User: The target is an HPt domain-containing protein from an Alphaproteobacteria bacterium, and the binder is a nanobody. Where do they meet?

Target sequence: MGYDVDVIDLDMLKQVQTLLKERWPELVDGYLESATTYIDNIKNGLVDGDAHVVSSNAHPLKSSSSGIGIVSVGEIAGAIEDGAKGAIENGADMSHLDDLVLLLDDAFQRAVPRLRATVGECASV

Starting nanobody: QVQLQESGGGLVQPGGSLRLSCAASGTTLGLNNSGWYRQAPGKERELVASIRKDGSTKYAESVEGRFTISRDNVKNTLYLQMNSLKPEDTAMYYCRDPSDLSWGQGTQVTVSS

Computed backbone of the complex, before any changes:
Amino acid sequence: MGYDVDVIDLDMLKQVQTLLKERWPELVDGYLESATTYIDNIKNGLVDGDAHVVSSNAHPLKSSSSGIGIVSVGEIAGAIEDGAKGAIENGADMSHLDDLVLLLDDAFQRAVPRLRATVGECASV
Amino acid sequence: QVQLQESGGGLVQPGGSLRLSCAASGTTLGLNNSGWYRQAPGKERELVASIRKDGSTKYAESVEGRFTISRDNVKNTLYLQMNSLKPEDTAMYYCRDPSDLSWGQGTQVTVSS
């Protein structure tokens, strides 16, 4: 089960950036704030053994990341969501999610400067 | 950098008590959920007790009524008071915080009849 932590769909990202024009910095800021919150909640849910908290935060992180082309974050969040649903449905323990959450954090930290760079380029006149 | 240091384990007879401590640095325990986990020989790690940032607590069924988790925000330390210890409580005990999901060395609790 190999996840690449550094994948962004550049064509999709550029399409969304082009569509939003001067509103692109707002979307990037909103995404980074929301994703940070979802990841924090996933980590706290994992420590507390709360699979419902993990699942309910992984789902919107998956959707929002995939929707702008942040592929690695979206795919890893999807795997975390699936693992948490398994714990809810079957009583499976969440211990295997530790590595996925570390990969999620790594993927998100790699995506942050790449997204912020797209705002800096737009801000130049 | 986050550091969590477990201590307070030892060898006790059944029915005895121990108090585990987890001293934290590089993070503030009260801002997050924190928990105690244990791993018995040949078994998976399991959640023993957690305390949420709002102070609410949660216990594994096997320890409810016997163990108490608490947090001292001044000392930035998590505690596990373990009473009425049983041989089944024998395990390596670990504390956990979202700031560092890595497992430390833990502290050994051995309950020998």

Reply: The site is mostly helical, centered on target K43, N44, L46, V47 and D48, with target D98 and V101 alongside. All structures and binding outcomes here are computed predictions, not measurements. Numbering runs sequentially along each chain, not by an antibody scheme, and residues belong to the binder unless marked as the target's.

User: Does P98G undermine what the starting design already does well against the target?

Reply: No, it is predicted to build on it. In CDR3, P98 rests against target K43, N44 and V47. Glycine only grazes them, but N33 gains contact with target V47. Removing the rigid ring may let the loops settle better. This becomes the working design.

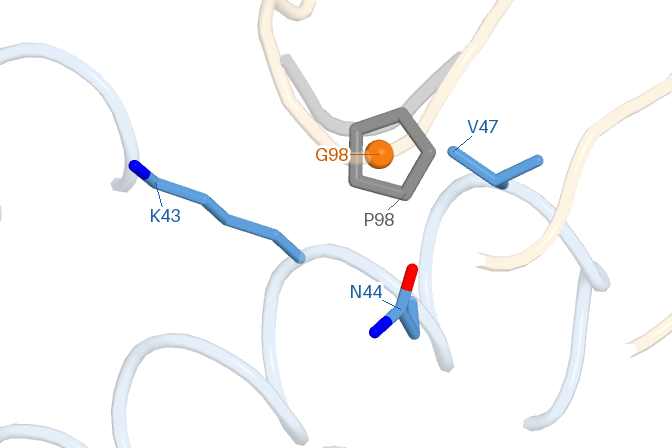
P98G beside target K43, N44 and V47, with the old side chain gray, the new residue orange and target residues blue. In every panel, a dashed line is a polar contact in that particular model; the description keeps to bonds found in a majority of the models.

User: Gain, loss or no change from R52Y?

Reply: A predicted loss. Tyrosine at this CDR2 position still lies against target D48 but cannot form arginine's salt bridge. Hydrogen bonds from S50 to target D48 and from N33 to the backbone of target N44 also disappear, suggesting that the ring disturbs its neighbors. R52 stays.

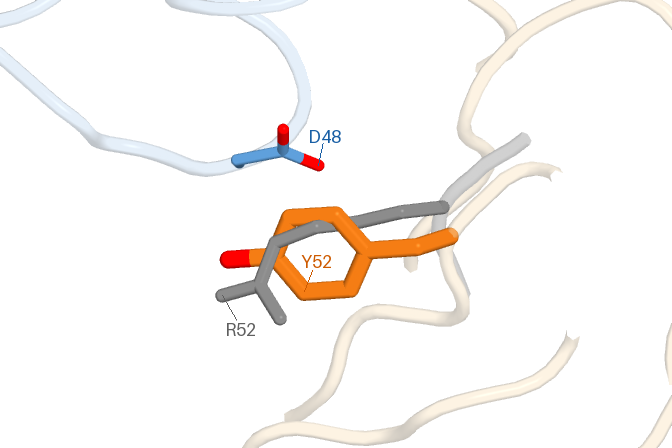
R52Y beside target D48.

User: Is the K58N variant worse at binding the target than the working design?

Reply: No, it is predicted to be about equivalent. K58 in CDR2 hydrogen-bonds to the backbone of target D48, which the shorter asparagine scarcely reaches. That bond appears dispensable, but the substitution is not adopted.

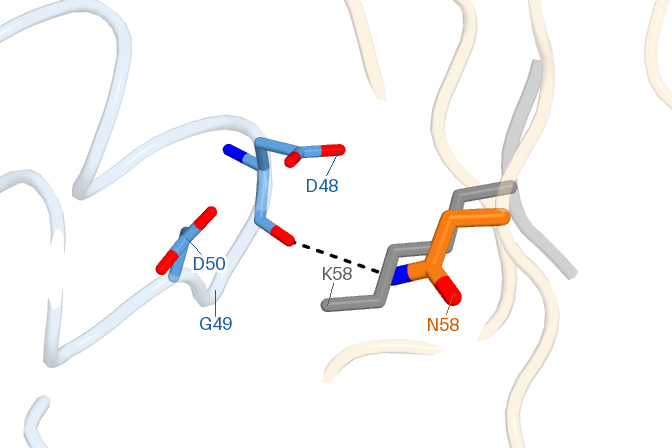
K58N near target D48, G49 and D50.

User: Evaluate the effect of D97M/L101Y on affinity for the target.

Reply: Predicted affinity decreases. In CDR3, position 97 only brushes target V47 either way. Y101 keeps leucine's contacts with target K43 and V101 and adds target L46, D98 and L102. However, N32 loses its hold on target N44, and W103 its hydrogen bond to target D98. Those losses may outweigh the wider packing, though neither substitution can be blamed alone. Both are dropped.

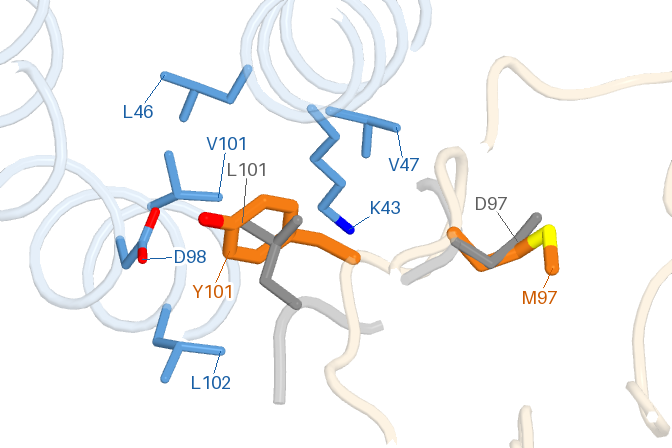
D97M/L101Y with target K43, L46, V47, D98, V101 and L102.

User: Is the G98L variant worth pursuing for binding?

Reply: No, it is predicted to bind far worse. No reliable arrangement of the complex emerges, so its contacts are unknown. G98 sits close to target K43, N44 and V47, where a branched leucine probably lacks room. Glycine stays.

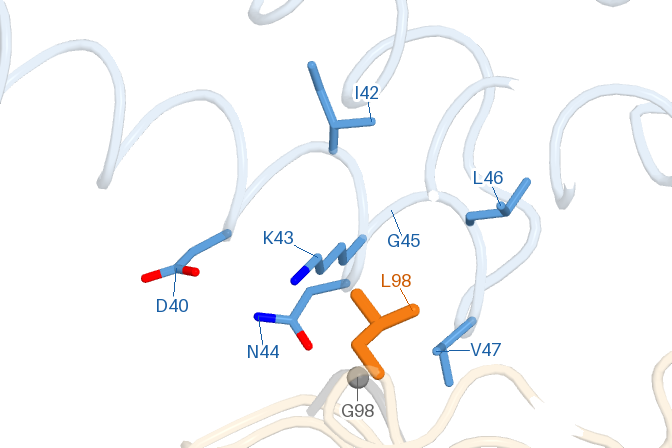
G98L laid onto the earlier design's pose, near target K43, N44 and V47.

User: Does N33L/L101Y undermine what the working design already does well?

Reply: Yes, severely, according to the prediction, which cannot place the binder with confidence. N33 in CDR1 hydrogen-bonds to target N44 and lies against target V47. Leucine removes its polar amide, while tyrosine enlarges the side chain facing target K43 and V101. Either could contribute, and neither is kept.

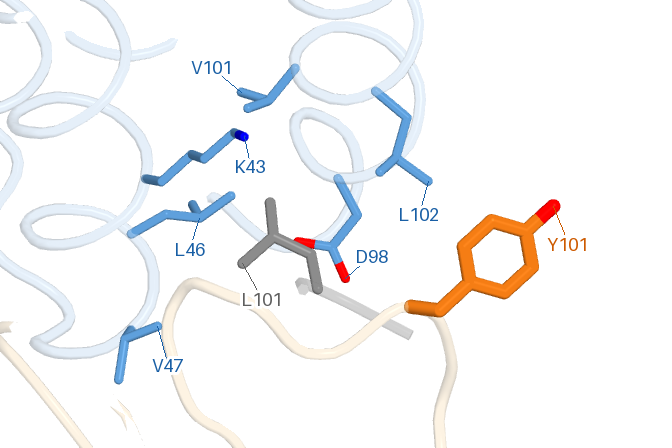
L101Y laid onto the earlier design's pose, near target K43, L46, V101 and L102.

User: Gain, loss or no change from N32L?

Reply: A predicted gain. This CDR1 position gives up a hydrogen bond to target N44 and now nestles against both target D40 and N44. Elsewhere, framework L47 meets target D48, and R96 hydrogen-bonds to the backbone of target L46, while N33 loses a hydrogen bond and R52 and R96 lose some packing. Leucine may suit the carbon portions of the polar side chains it faces. N32L joins the working design.

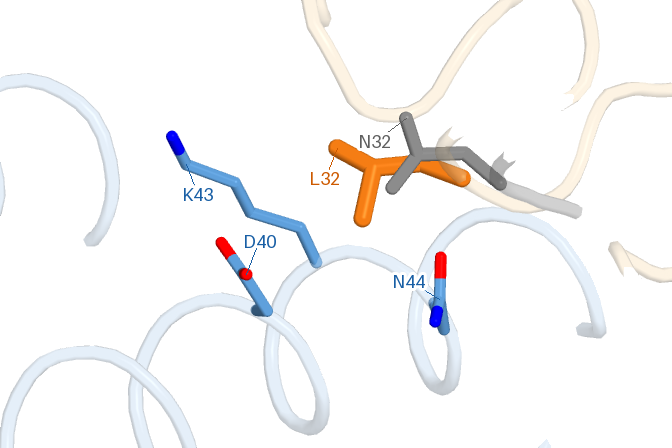
N32L beside target D40, K43 and N44.

User: Is the L32H/R96H variant worse at binding than the working design?

Reply: Yes, it is predicted to be far worse. H32 hydrogen-bonds to target D40 and still touches target N44. In CDR3, H96 rests on target V47 but loses arginine's salt bridge to target D98 and its bond to the backbone of target L46. Shorter and mostly neutral, histidine plausibly cannot replace that anchor, although this trial does not isolate it. Both substitutions are discarded.

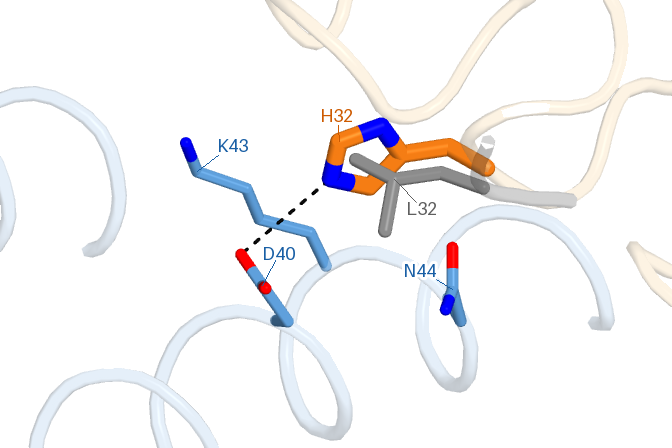
L32H beside target D40, K43 and N44.

User: Evaluate the effect of N33D on affinity.

Reply: There is no discernible effect on predicted affinity. Aspartate keeps the backbone hydrogen bond to target N44 and the packing against target N44 and V47. It loses a hydrogen bond to target D48 and puts a negative charge beside that acid, so shape and backbone bonding may matter most here. N33 remains.

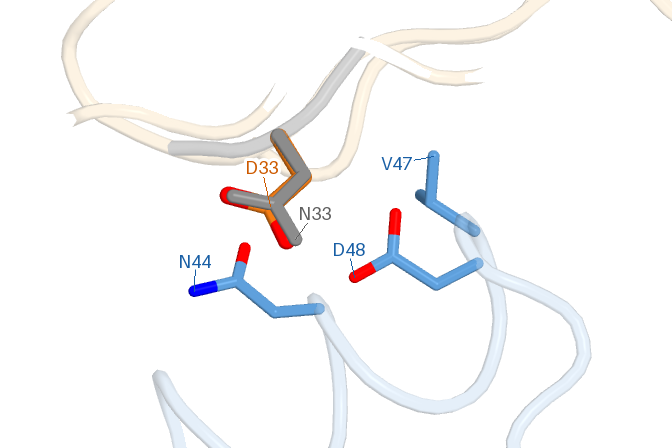
N33D among target N44, V47 and D48.

User: Is the K58Y/R96L variant worth pursuing for binding?

Reply: No, it is expected to bind far worse, and its placement is too uncertain to read contacts from. Tyrosine replaces a lysine bonded to the backbone of target D48, while leucine cannot reproduce R96's polar links to target L46 and D98. Losing R96 is again a plausible cause, but K58Y may contribute. Neither is retained.

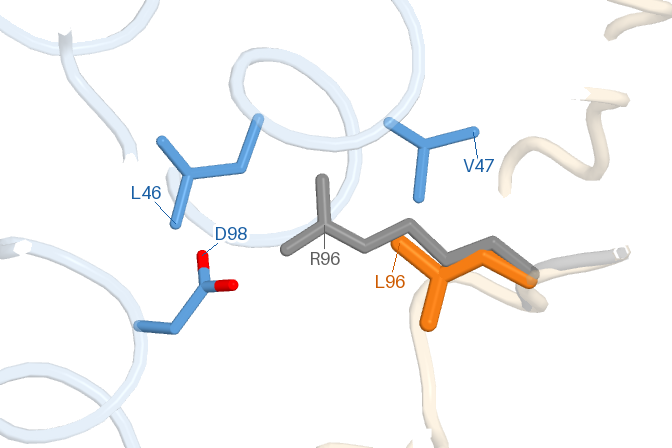
R96L laid onto the earlier design's pose, near target L46, V47 and D98.

User: Does G35I/S50E undermine what the working design does well?

Reply: Yes, predicted binding falls sharply, with no dependable model of the complex. Isoleucine adds bulk where G35 in CDR1 skims target V47. Glutamate brings a negative charge where S50 in CDR2 hydrogen-bonds to target D48. Crowding, repulsion or both could be responsible, and the pair is set aside.

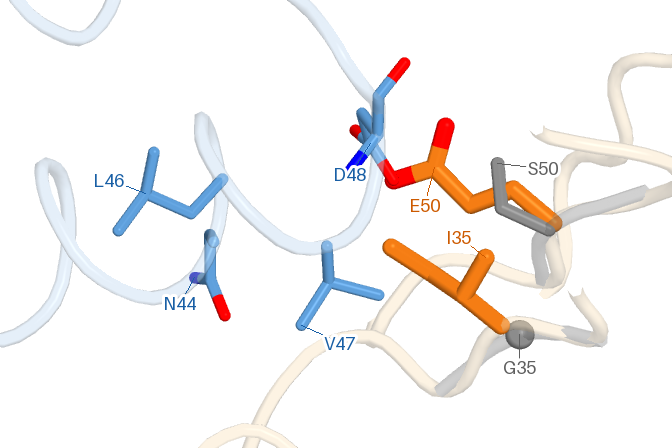
G35I/S50E laid onto the earlier design's pose, near target N44, L46, V47 and D48.

User: Gain, loss or no change from L32E?

Reply: A predicted loss. Glutamate hydrogen-bonds to target N44 but replaces leucine's packing with a like charge near target D40. K53 gains a salt bridge to target D40, yet the links from L47 to target D48 and from R96 to target L46 vanish. An acid seems poorly suited here, and L32 stays.

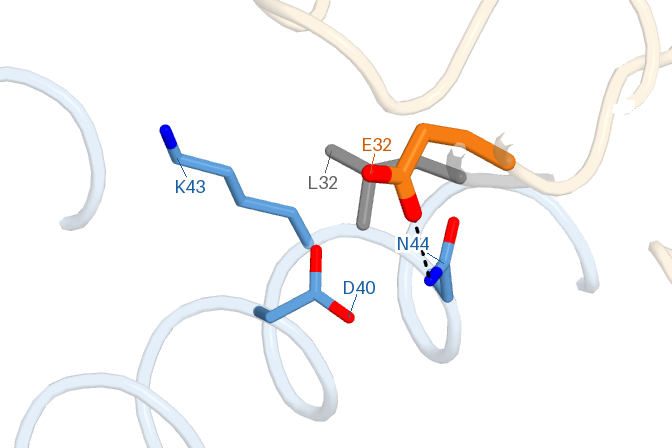
L32E beside target D40, K43 and N44.

User: Is the G98A variant worse at binding than the working design?

Reply: No, it is modelled as roughly equivalent. Alanine makes closer contact with target K43, N44 and V47, and R96 regains contact with target V47, without a net benefit. There seems to be room for a methyl group, unlike leucine's longer side chain. The working design keeps glycine.

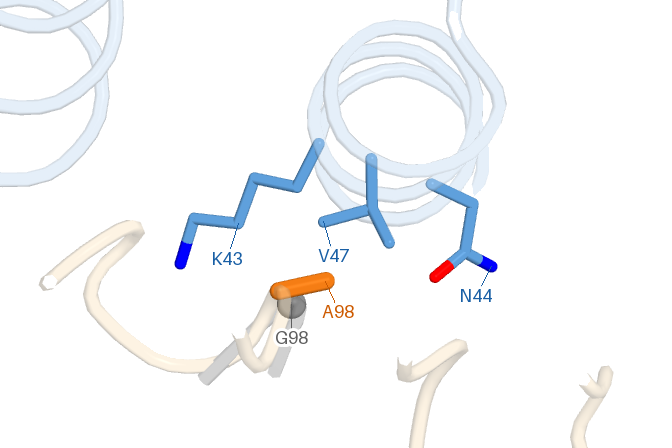
G98A beside target K43, N44 and V47.

User: Evaluate the effect of R52S/D100S on affinity.

Reply: Predicted affinity increases. S52 has no lasting target contact, so the salt bridge to target D48 is gone. In CDR3, S100 lightly touches target L102, whereas D100 had no stable partner. S99 gains a backbone hydrogen bond to target K43, and L101 reaches target L102. A better-seated CDR3 may explain the gain, but the credit cannot be divided. Both substitutions enter the working design.

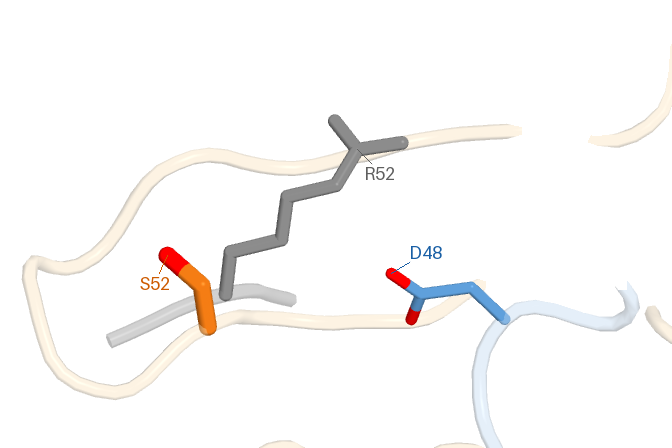
R52S near target D48.

User: Is the T28I/L32N variant worth pursuing for binding?

Reply: No, it is predicted to bind worse. Position 28 in CDR1 makes no consistent contact with either side chain. L32 now lies across target D40, K43 and N44, and asparagine exchanges that packing for a hydrogen bond to target N44. That looks the likelier cause, though the pair cannot establish it. Neither is kept.

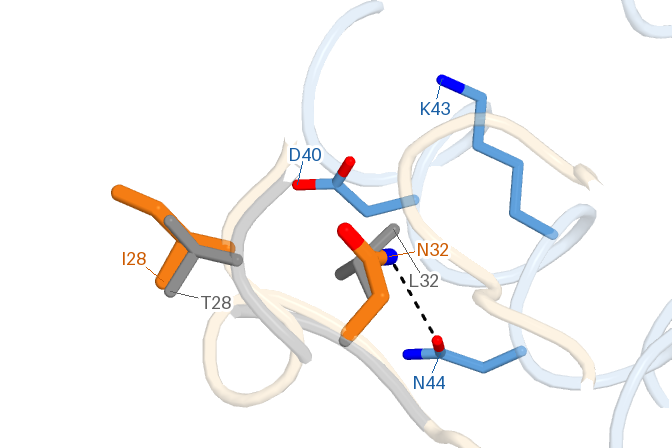
T28I/L32N with target D40, K43 and N44.

User: Does L32N alone undermine what the working design does well?

Reply: Yes, it is predicted to undermine it. The same exchange of packing for a hydrogen bond occurs with T28 intact, so L32N is enough to cause a loss. Nonpolar coverage of target D40, K43 and N44 appears more valuable than that bond, and leucine stays.

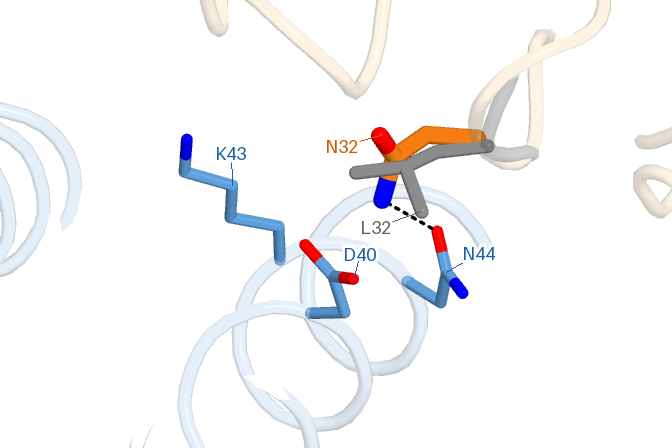
L32N beside target D40, K43 and N44.

User: Which design is best overall, and what does this target want from a binder?

Reply: The best carries N32L/R52S/P98G/D100S. It is predicted to bind far better than the starting nanobody, with a confidently modelled interface.

Final sequence: QVQLQESGGGLVQPGGSLRLSCAASGTTLGLLNSGWYRQAPGKERELVASISKDGSTKYAESVEGRFTISRDNVKNTLYLQMNSLKPEDTAMYYCRDGSSLSWGQGTQVTVSS

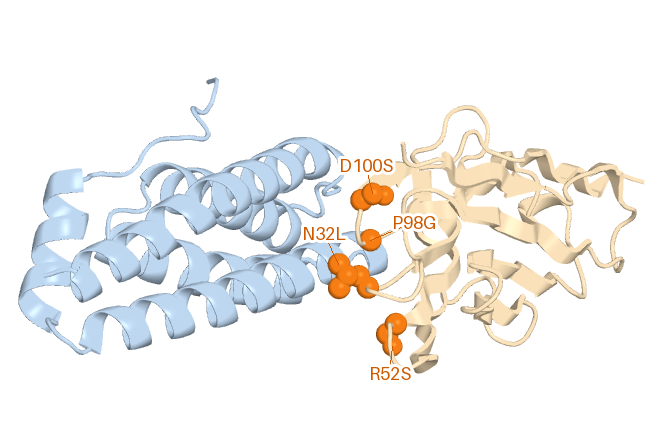
The whole final complex, with the target pale blue, the binder pale orange and side chains that differ from the start as orange spheres.

The predictions favor a hydrogen-bonded center flanked by nonpolar packing. N33 bonds to target N44 and D48, S50 to target D48, and framework Y37 to the backbone of target L46 and V47. R96 and framework W103 both engage target D98, with R96 also reaching the backbone of target L46. A long, positive side chain seems preferred at 96, although it is only ever replaced alongside another substitution, and Y37 and W103 are never varied.

Around that center, the predictions favor leucine at 32, over target D40, K43 and N44, and glycine or alanine at 98. L101 covers target K43, L46, V101 and L102, and serines at 52 and 100 are favored as a pair. Aspartate at 33 and asparagine at 58 are tolerated without benefit.

They argue against leucine's bulk at 98, tyrosine at 52, and asparagine or glutamate at 32. Paired substitutions also caution against tyrosine at 101, and against enlarging G35 while making S50 acidic. Extra contacts alone do not ensure better predicted binding, so each substitution is best judged together with what its neighbors gain or lose.